The target was a CARD domain-containing protein from Ovalentaria.

Target sequence: MDKITEHKVELIDCLRADLFILQHVHAKSMVTDRQYQNLKHASPPDETVIKLIDQVIRKGEETCVQFLQVLKDPEVLKTYPKLKKILNIES

Starting Fv, numbered sequentially along each chain: VH: QVQLVQSGAEVQKPGASVKVSCKASGYTFTDHSMNWVRQATGQGLEWMGWMYPEDGETGYAQKFQGRVTLTRNTSISTAYMELTSLRSEDTAVYYCATEILIDFLTLNWRDYWGQGTLVTVSS VL: DIQLTQSPSSLSASVGDSVTITCRASQGIGNFLAWYQQRPGKVPEVLIYAASNLQSGVPSRFSGSGSGTDFTLTISSLQPEDVATYYCQKSVGGTKTFGQGTRLEIK

Modelled complex:
């Protein structure tokens, strides 16, 4: 039984509320056009966020750093207000 | 307890091939990349490539492209490294290693290494 | 390919000394540099990740600094168990590279 990565489930629960995050990571070129289309067609939508986060983790530390910076973007924080608490950002 | 247990030492002749196995336990084998690193006696560490067990995707260091093949058998949680056209310079200890993300917010990764497999290439 | 060059290749120091090992990358790598310790007869272990973050369980006498192309590992108050070879490693662009290593001995 693998240990669950800390904070992974919490982020998934937050981000599944709206798939805006997928558009944002695509605009930042964190996924290819093909990867974006595959994620966009994932059904149900809950699996889309899980697959996105798993792809970010799979790609390693550099990509994880980029993803965390995307989560701190003001437009993203506006869409997902719970992120401020999860990321320990002063409001 | 994450463990990576490698196959035993090998002696090969120049021009032959070798295949080293790495059996994983204590974590979900398919969810984490497996890296292969070698170390010639008294020399530094040399990264050879990665393999992602879920789909078998690989990436190789340019030095080894065309000679190394990284594979796996997910039913027995085992990764393999095959190196062909062996030369005396390939005499080294070969390690498998995996990285597991412990905390996504702090980006705390942990490395786990196999015990190493000595491959000796001699005439 | 990005090359990593460590200095010095070897050094000898006394218990209680402070030592510094440097790693220079041939191109900028941000802070995506790790420091490994390999004790004699053992497998390598991560000491520092992301240039300056101490791995869990590593003594606080180890520290890392730097970004871009120039990185430093410092060991303060050297202990006998710190006899090892130290490697820097980059993980950028989907590949990894190790420096050539620095052998530390206690005199």
């Amino acid at each position: 039984m693998d240990k669950i990565t800390e904070h992974k489930v919490e982020l998934i629960d937050c981000l599944r509320a709206d798939l805006f995050i997928l558009q944002h990571v695509h605009a930042k070129s964190m996924v290819t056009d093909r990867q974006y289309q595959n994620l966009k067609h994932a059904s149900p939508p809950d699996e889309t966020v899980i697959k996105l986060i798993d792809q970010v983790i799979r790609k390693g530390e550099e990509t994880c750093v980029q993803f965390l910076q995307v989560l701190k973007d003001p437009e993203v924080l506006k869409t997902y207000p719970k992120l401020k608490k999860i990321l320990n950002i002063e409001s | 307890q994450v463990q990576l247990v490698q196959s035993g030492a090998e002696v090969q002749k120049p021009g032959a091939s070798v295949k080293v196995s790495c059996k994983a336990s204590g974590y979900t084998f398919t969810d984490h990349s497996m890296n292969w690193v070698r170390q010639a006696t008294g020399q530094g560490l040399e990264w050879m490539g990665w393999m992602y067990p879920e789909d078998g995707e690989t990436g190789y260091a340019q030095k080894f492209q065309g000679r190394v093949t990284l594979t796996r058998n997910t039913s027995i949680s085992t990764a393999y490294m095959e190196l062909t056209s062996l030369r005396s310079e390939d005499t080294a200890v070969y390690y498998c290693a995996t990285e597991i993300l412990i905390d996504f917010l702090t980006l705390n990764w942990r490395d786990y290494w196999g015990q190493g497999t000595l491959v000796t290439v001699s005439s | 390919d990005i090359q990593l060059t460590q200095s010095p290749s070897s050094l000898s120091a006394s218990v209680g000394d402070s030592v510094t090992i440097t790693c220079r990358a041939s191109q900028g790598i941000g802070n995506f540099l790790a420091w490994y310790q390999q004790r004699p007869g053992k497998v390598p272990e991560v000491l520092i990740y992301a240039a300056s973050n101490l791995q869990s369980g590593v003594p606080s006498r180890f520290s890392g600094s730097g970004s871009g192309t120039d990185f430093t590992l410092t060991i303060s108050s050297l202990q006998p168990e710190d006899v090892a070879t130290y490697y820097c490693q980059k993980s950028v662009g989907g590949t990894k590279t190790f420096g050539q290593g620095t052998r530390l001995e206690i005199k």

All structures and binding outcomes here were predicted, and none were measured.

## Mutant 1

VH p.Leu105Glu + VL p.Gly93Gln was made on the starting design, the first template. VH Leu105, in CDR-H3, had rested against target His7 and Ile86, and VL Gly93 had made a backbone hydrogen bond to target Glu62. The predicted effect was a large impairment. No reliable pose emerged, perhaps because glutamate brought charge into a hydrophobic contact.

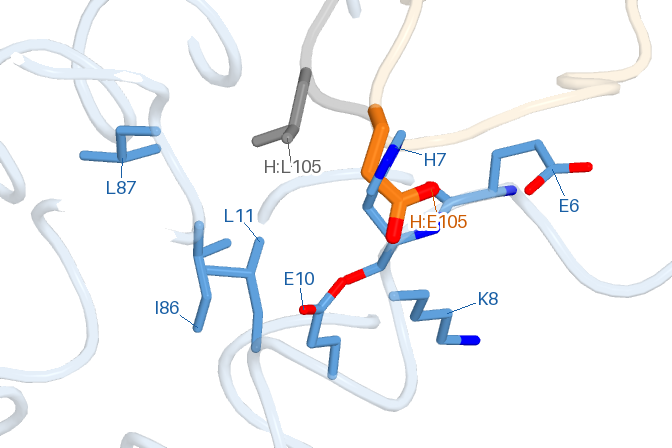
VH p.Leu105Glu overlaid near target His7, Leu11 and Ile86, with the old side chain gray, the new one orange and target residues blue. Each close-up shows one of several predicted models, with close polar atoms joined by dashes; the description keeps to bonds found in a majority of the models.

## Mutant 2

The mutations were VH p.Asp103Leu + p.Trp109Ala + VL p.Phe32Lys + p.Ala50Arg. VH Asp103 had hydrogen-bonded to target His7, and VH Trp109 had covered target Ile57 and Gly60. VL Phe32 had met target Glu61, Glu62 and Val65, while VL Ala50 grazed that Glu61. Binding was likely to be far poorer. The pose became uncertain, suggesting that positive charges near the glutamates could not make up for lost aromatic packing.

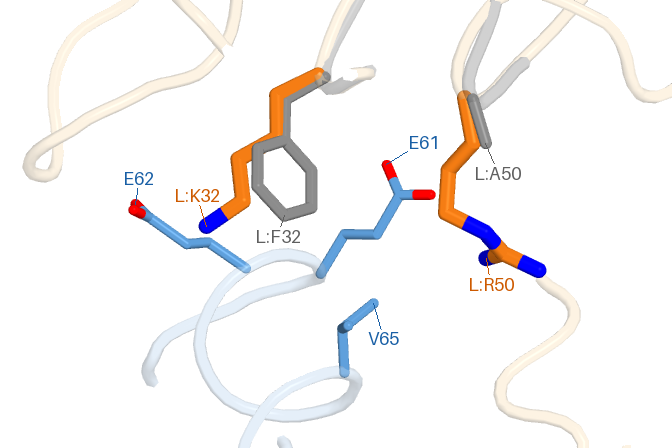
VL p.Phe32Lys + p.Ala50Arg overlaid near target Glu61, Glu62 and Val65.

## Mutant 3

VH p.Tyr52Thr + p.Ile102Arg + p.Leu105Phe + p.Leu107Trp replaced residues touching, respectively, target Arg58, the Glu6 backbone, His7 and Ile86, and Cys64, Val65 and Leu68. The target was expected to be held much more weakly. The complex could not be placed reliably, and the larger rings may have crowded CDR-H3.

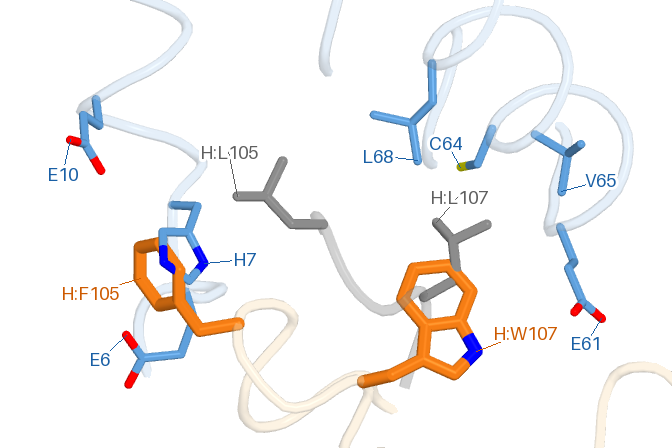
VH p.Leu105Phe + p.Leu107Trp overlaid near target His7, Cys64, Val65 and Leu68.

## Mutant 4

VH p.Asp55Glu + p.Glu57Ile + p.Asp103Ser altered the CDR-H2 salt bridges to target Arg58 and the CDR-H3 hydrogen bond to target His7. Predicted binding took a large step backward. The pose was unresolved, plausibly because isoleucine and serine could not stand in for the carboxylates.

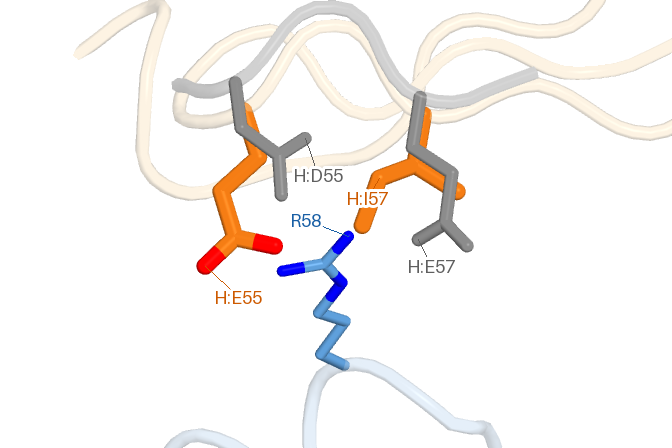
VH p.Asp55Glu + p.Glu57Ile overlaid near target Arg58.

## Mutant 5

In VH p.Leu101Phe + p.Phe104Tyr, the original leucine had touched target Thr5 and Ile57. The phenylalanine had sat among target Leu11, Val56, Ile57, Cys64 and Phe67. The pair was predicted to hinder binding severely. No dependable pose remained, and a hydroxyl may have suited that nonpolar pocket poorly.

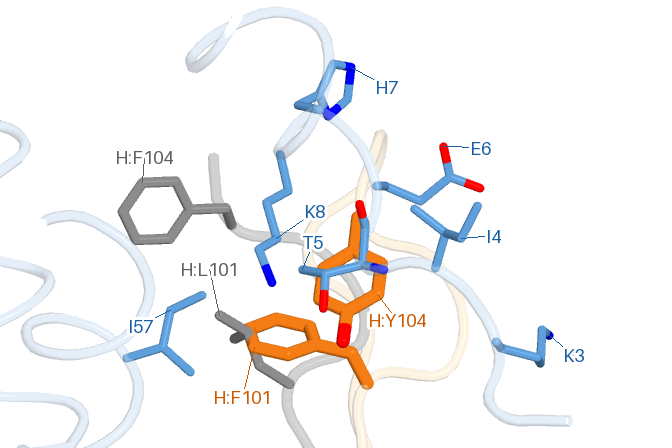
VH p.Phe104Tyr + p.Leu101Phe overlaid near target Thr5, His7 and Ile57.

## Mutant 6

VH p.Leu101Tyr + p.Asp103Trp + p.Leu105Glu + VL p.Phe32Trp changed CDR-H3 contacts with target Thr5, His7, Ile57 and Ile86, and the CDR-L1 ring beside target Glu62. The result was a probable impairment. The pose was again uncertain, with added bulk and the charge at VH 105 both possible causes.

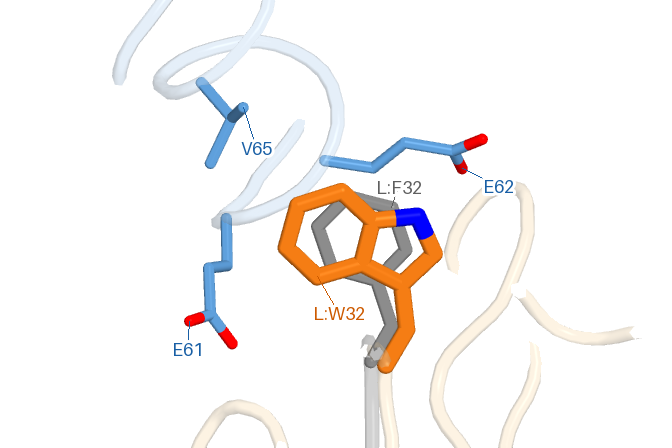
VL p.Phe32Trp overlaid near target Glu61, Glu62 and Val65.

## Mutant 7

This mutant carried VH p.Gly26Val + p.Leu105Asp + p.Trp109Glu + VL p.Tyr49Phe. VH Gly26 and framework VL Tyr49 had only brushed target Met1 and Glu61, respectively, while VH Leu105 and Trp109 had packed against target Ile86 and Ile57. Binding was likely to be much poorer. No clear pose formed, probably because acids replaced hydrophobic anchors.

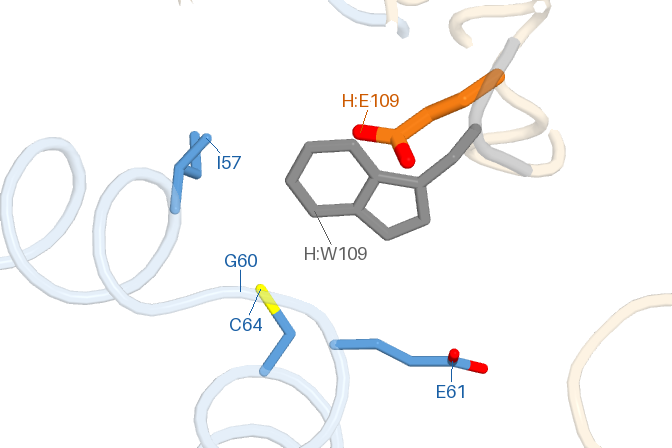
VH p.Trp109Glu overlaid near target Ile57, Gly60, Glu61 and Cys64.

## Mutant 8

VH p.His32Tyr + p.Trp109Phe + VL p.Val92Ala changed, in order, a faint contact with target Asp2, the ring over target Ile57 and Gly60, and a faint contact with target Glu62. A far weaker hold on the target was predicted. The pose was unreliable, and the old contacts did not explain why.

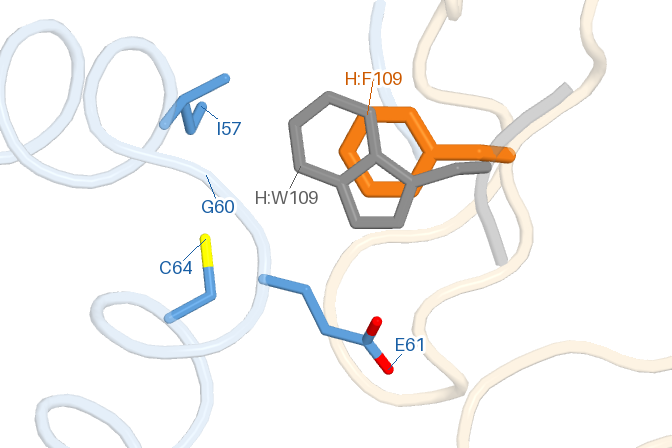
VH p.Trp109Phe overlaid near target Ile57, Gly60, Glu61 and Cys64.

## Mutant 9

VH p.Tyr27Ser + VL p.Gly93Glu replaced a tyrosine skimming target Asp2 and the glycine bonded to target Glu62. Predicted binding neither gained nor lost appreciably, and the template stayed. VH Ser27 found no lasting contact. VL Glu93 kept the hydrogen bond, presumably because it came from the backbone.

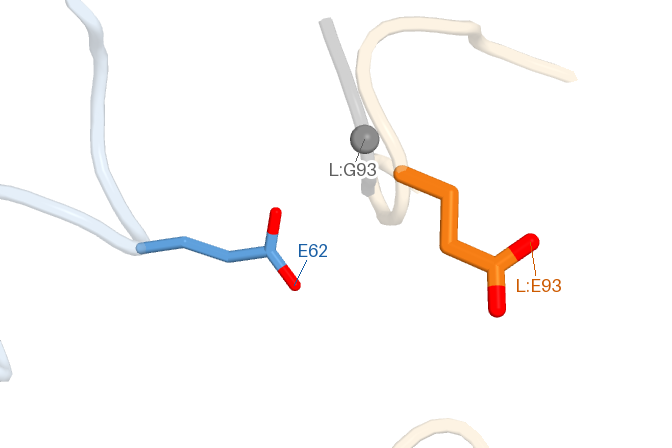
VL p.Gly93Glu with target Glu62.

## Mutant 10

The mutations were VH p.Ser33Asn + p.Ile102Leu + VL p.Gly93Asn. VH Ser33 had lightly touched target Arg58, while VH Ile102 and VL Gly93 had made backbone hydrogen bonds to target Glu6 and Glu62, respectively. The set was predicted to help binding and became the template.

Both backbone bonds survived. VH Asn33 packed against target Arg58 and hydrogen-bonded to its side chain and backbone, although VH Asp55 lost its salt bridge there. The longer amide was a plausible source of the gain, but was not tested alone.

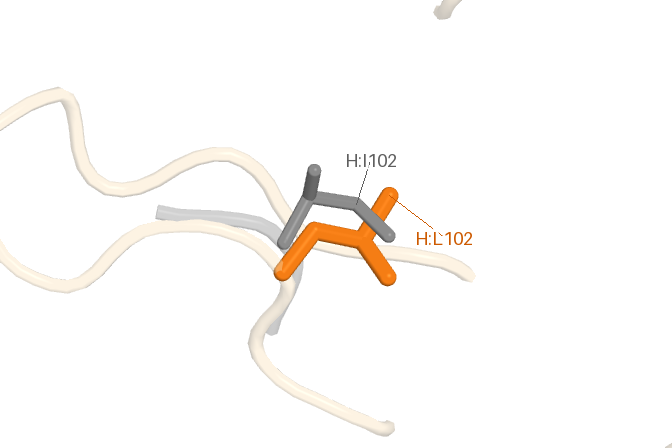
VH p.Ile102Leu, with no target residue close enough to draw.

## Mutant 11

VH p.Leu102Ile + p.Leu107Gly reverted the residue bonded to the target Glu6 backbone and removed the side chain against target Cys64, Val65 and Leu68. A large impairment was probable. No firm pose was found. Since the starting design had tolerated VH Ile102, packing lost at VH 107 seemed the likelier cause in this setting.

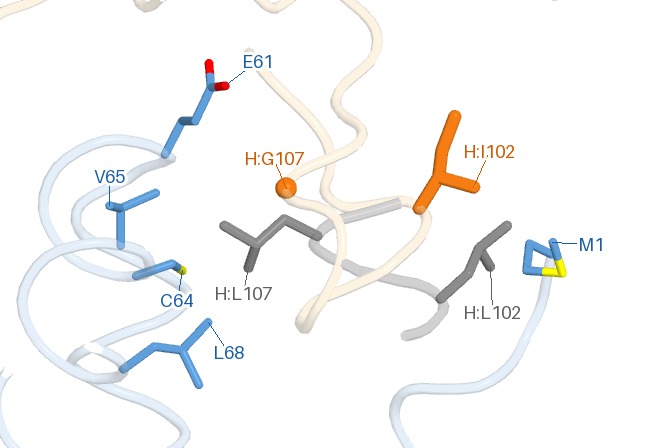
VH p.Leu107Gly + p.Leu102Ile with target Met1, Cys64, Val65 and Leu68.

## Mutant 12

In VH p.Tyr27Phe + p.Trp50Tyr, the original tyrosine had grazed target Met1 and Asp2, and the tryptophan had lain against target Arg58. Binding was likely to be better, and this became the template. VH Phe27 and Tyr50 only brushed target Lys3 and Arg58, respectively, so direct contacts did not explain the gain.

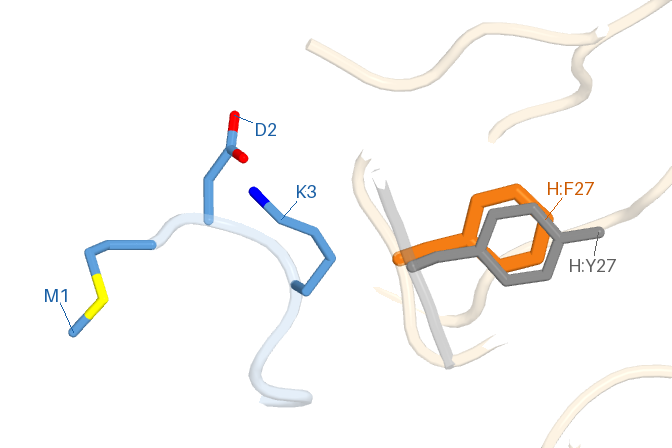
VH p.Tyr27Phe with target Met1, Asp2 and Lys3.

## Mutant 13

VH p.Leu107Ile + VL p.Phe32Tyr + p.Gly94Phe altered two residues packed around target Val65 and a CDR-L3 glycine bonded to the target Lys59 backbone. The target was expected to be held far more weakly. The pose was lost, possibly because the loop could not accommodate a ring at VL 94.

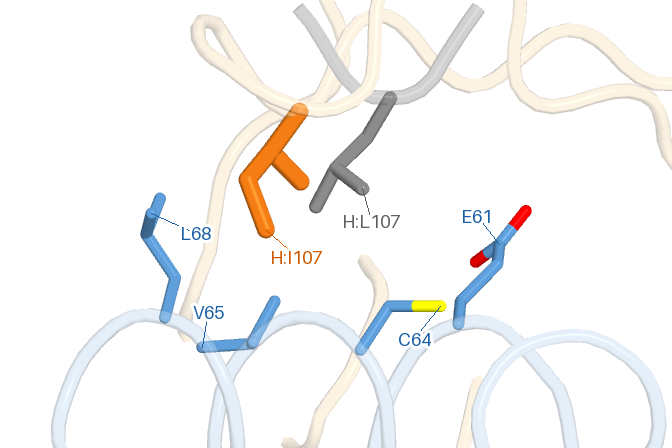
VH p.Leu107Ile overlaid near target Cys64, Val65 and Leu68.

## Mutant 14

The mutations were VH p.Thr28Asp + p.Phe104Ala + p.Leu107Phe. VH Thr28 had lacked a stable contact, VH Phe104 had filled the pocket around target Leu11, Ile57 and Phe67, and VH Leu107 had adjoined target Leu68. Modelled binding fell well behind the template. No credible pose resulted, perhaps because alanine left the pocket empty.

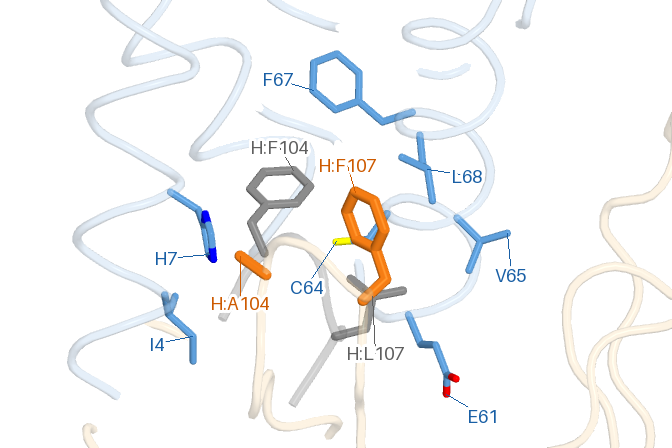
VH p.Phe104Ala + p.Leu107Phe overlaid near target Cys64, Phe67 and Leu68.

## Mutant 15

VH p.Phe27Asp + p.Tyr52Trp + p.Phe104Val replaced rings that had, respectively, grazed target Lys3, leaned on target Arg58 and occupied the pocket by target Leu11. The combination was predicted to hinder binding greatly. The pose was indeterminate, and valine may have been too short for the pocket.

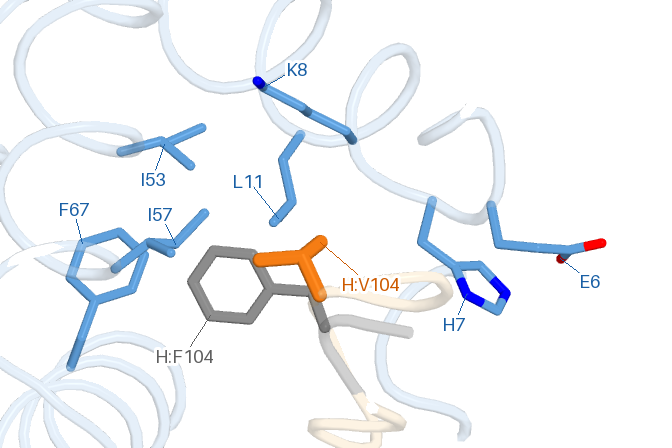
VH p.Phe104Val overlaid near target Leu11, Ile53, Ile57 and Phe67.

## Mutant 16

This mutant combined VH p.Phe104Leu + p.Leu107Gly + p.Trp109Phe + VL p.Ser91Asn. The old VH residues had packed in the target Leu11 pocket, against target Val65 and Leu68, and over target Ile57 to Cys64, in that order. VL Ser91 had just reached target Glu62. The result was a probable improvement, and it became the template.

The pose shifted. VH Leu104 lay against target His7, Lys8, Leu11 and Ile57, while VH Gly107 made little contact. VH Phe109 kept the old packing and, like VH Glu99, gained a hydrogen bond with target Glu61. VL Asn91 bonded to the target Lys59 backbone. VH Gly107 and Phe109 had each appeared in much poorer mutants, so their value probably depended on context. The smaller side chains may together have let CDR-H3 reseat.

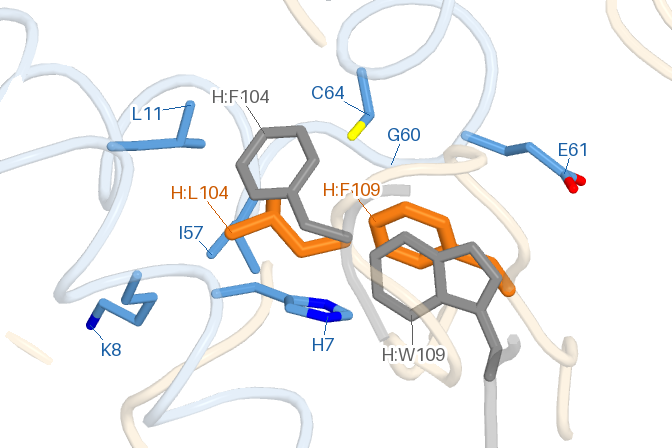
VH p.Phe104Leu + p.Trp109Phe with target His7, Leu11, Ile57 and Glu61.

## Mutant 17

The mutations were VH p.Glu99Thr + p.Leu104Trp + p.Leu105Val + VL p.Tyr49Gly. VH Glu99 had bonded to the target Glu61 backbone despite nearby like charges. Both leucines had touched target His7 and Leu11, and VL Tyr49 had covered target Glu61 and Val65. Binding was likely to be far poorer. No trustworthy pose remained, perhaps because tryptophan overfilled its site while the other mutations removed contacts.

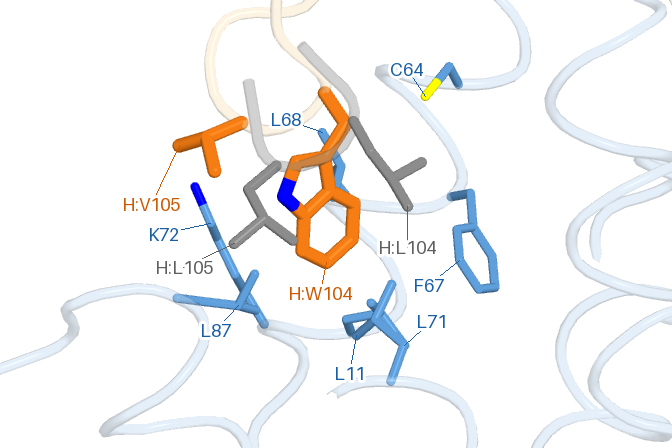
VH p.Leu104Trp + p.Leu105Val overlaid near target Leu11, Phe67 and Leu68.

## Mutant 18

In VH p.Asn33Ser + p.Leu101Val + p.Asp111Arg, the asparagine had gripped target Arg58, the leucine had touched target Ile4 and Ile57, and the aspartate had lacked a consistent partner. The target was expected to be held more weakly.

VH Arg111 formed salt bridges with target Glu61 and Glu62, and VH Asp55 regained its bridge to target Arg58. However, VH Ser33 kept only a bond to that arginine's backbone, VH Val101 lost target Ile4, and VH Leu104 moved off target His7 and Lys8. The new charge pairs apparently did not repay the lost fit.

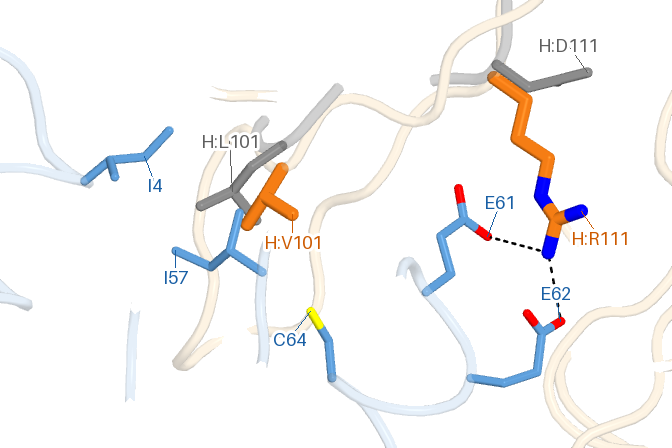
VH p.Leu101Val + p.Asp111Arg with target Ile4, Ile57, Glu61 and Glu62.

## What the predictions favored

Mutant 16, which also carried the mutations of mutants 10 and 12, was the best design. Its interface was modelled confidently, and its predicted binding was far better than that of the starting design.

Final sequence: VH: QVQLVQSGAEVQKPGASVKVSCKASGFTFTDHNMNWVRQATGQGLEWMGYMYPEDGETGYAQKFQGRVTLTRNTSISTAYMELTSLRSEDTAVYYCATEILLDLLTGNFRDYWGQGTLVTVSS VL: DIQLTQSPSSLSASVGDSVTITCRASQGIGNFLAWYQQRPGKVPEVLIYAASNLQSGVPSRFSGSGSGTDFTLTISSLQPEDVATYYCQKNVNGTKTFGQGTRLEIK

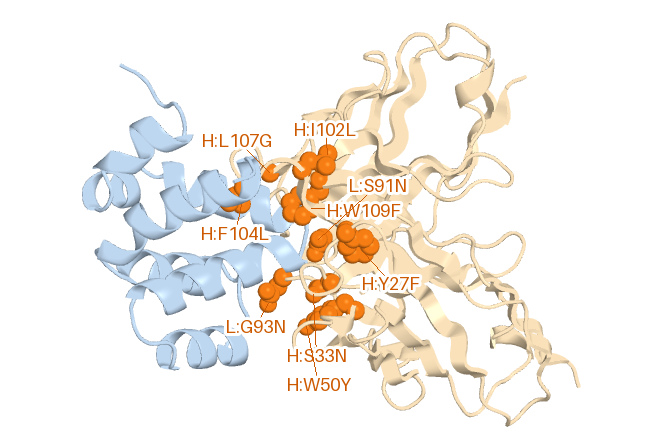
The final complex, with the target pale blue, the binder pale orange and side chains differing from the start as orange spheres.

The predictions favored medium-sized hydrophobic side chains in CDR-H3. Leucines at VH 101, 104 and 105 covered target Ile4, His7, Leu11, Ile57 and Ile86, while VH Phe109 lay over target Ile57, Gly60 and Cys64. Target Arg58 was best served by an amide at VH 33, a ring at VH 52 and an acid at VH 57, and target Lys3 paired with VH Asp103. On the light chain, VL Asn91 and Asn93 hydrogen-bonded to target Lys59, and VL Phe32 and Tyr49 packed along target Glu61, Glu62, Val65 and Gln66.

Because mutations always came in groups, the cautions were inferences. The predictions disfavored acids at VH 105 or 109, larger rings at VH 101, 105 or 107, and very small or oversized residues at VH 104. They also argued against giving up close packing for salt bridges to the target's glutamates.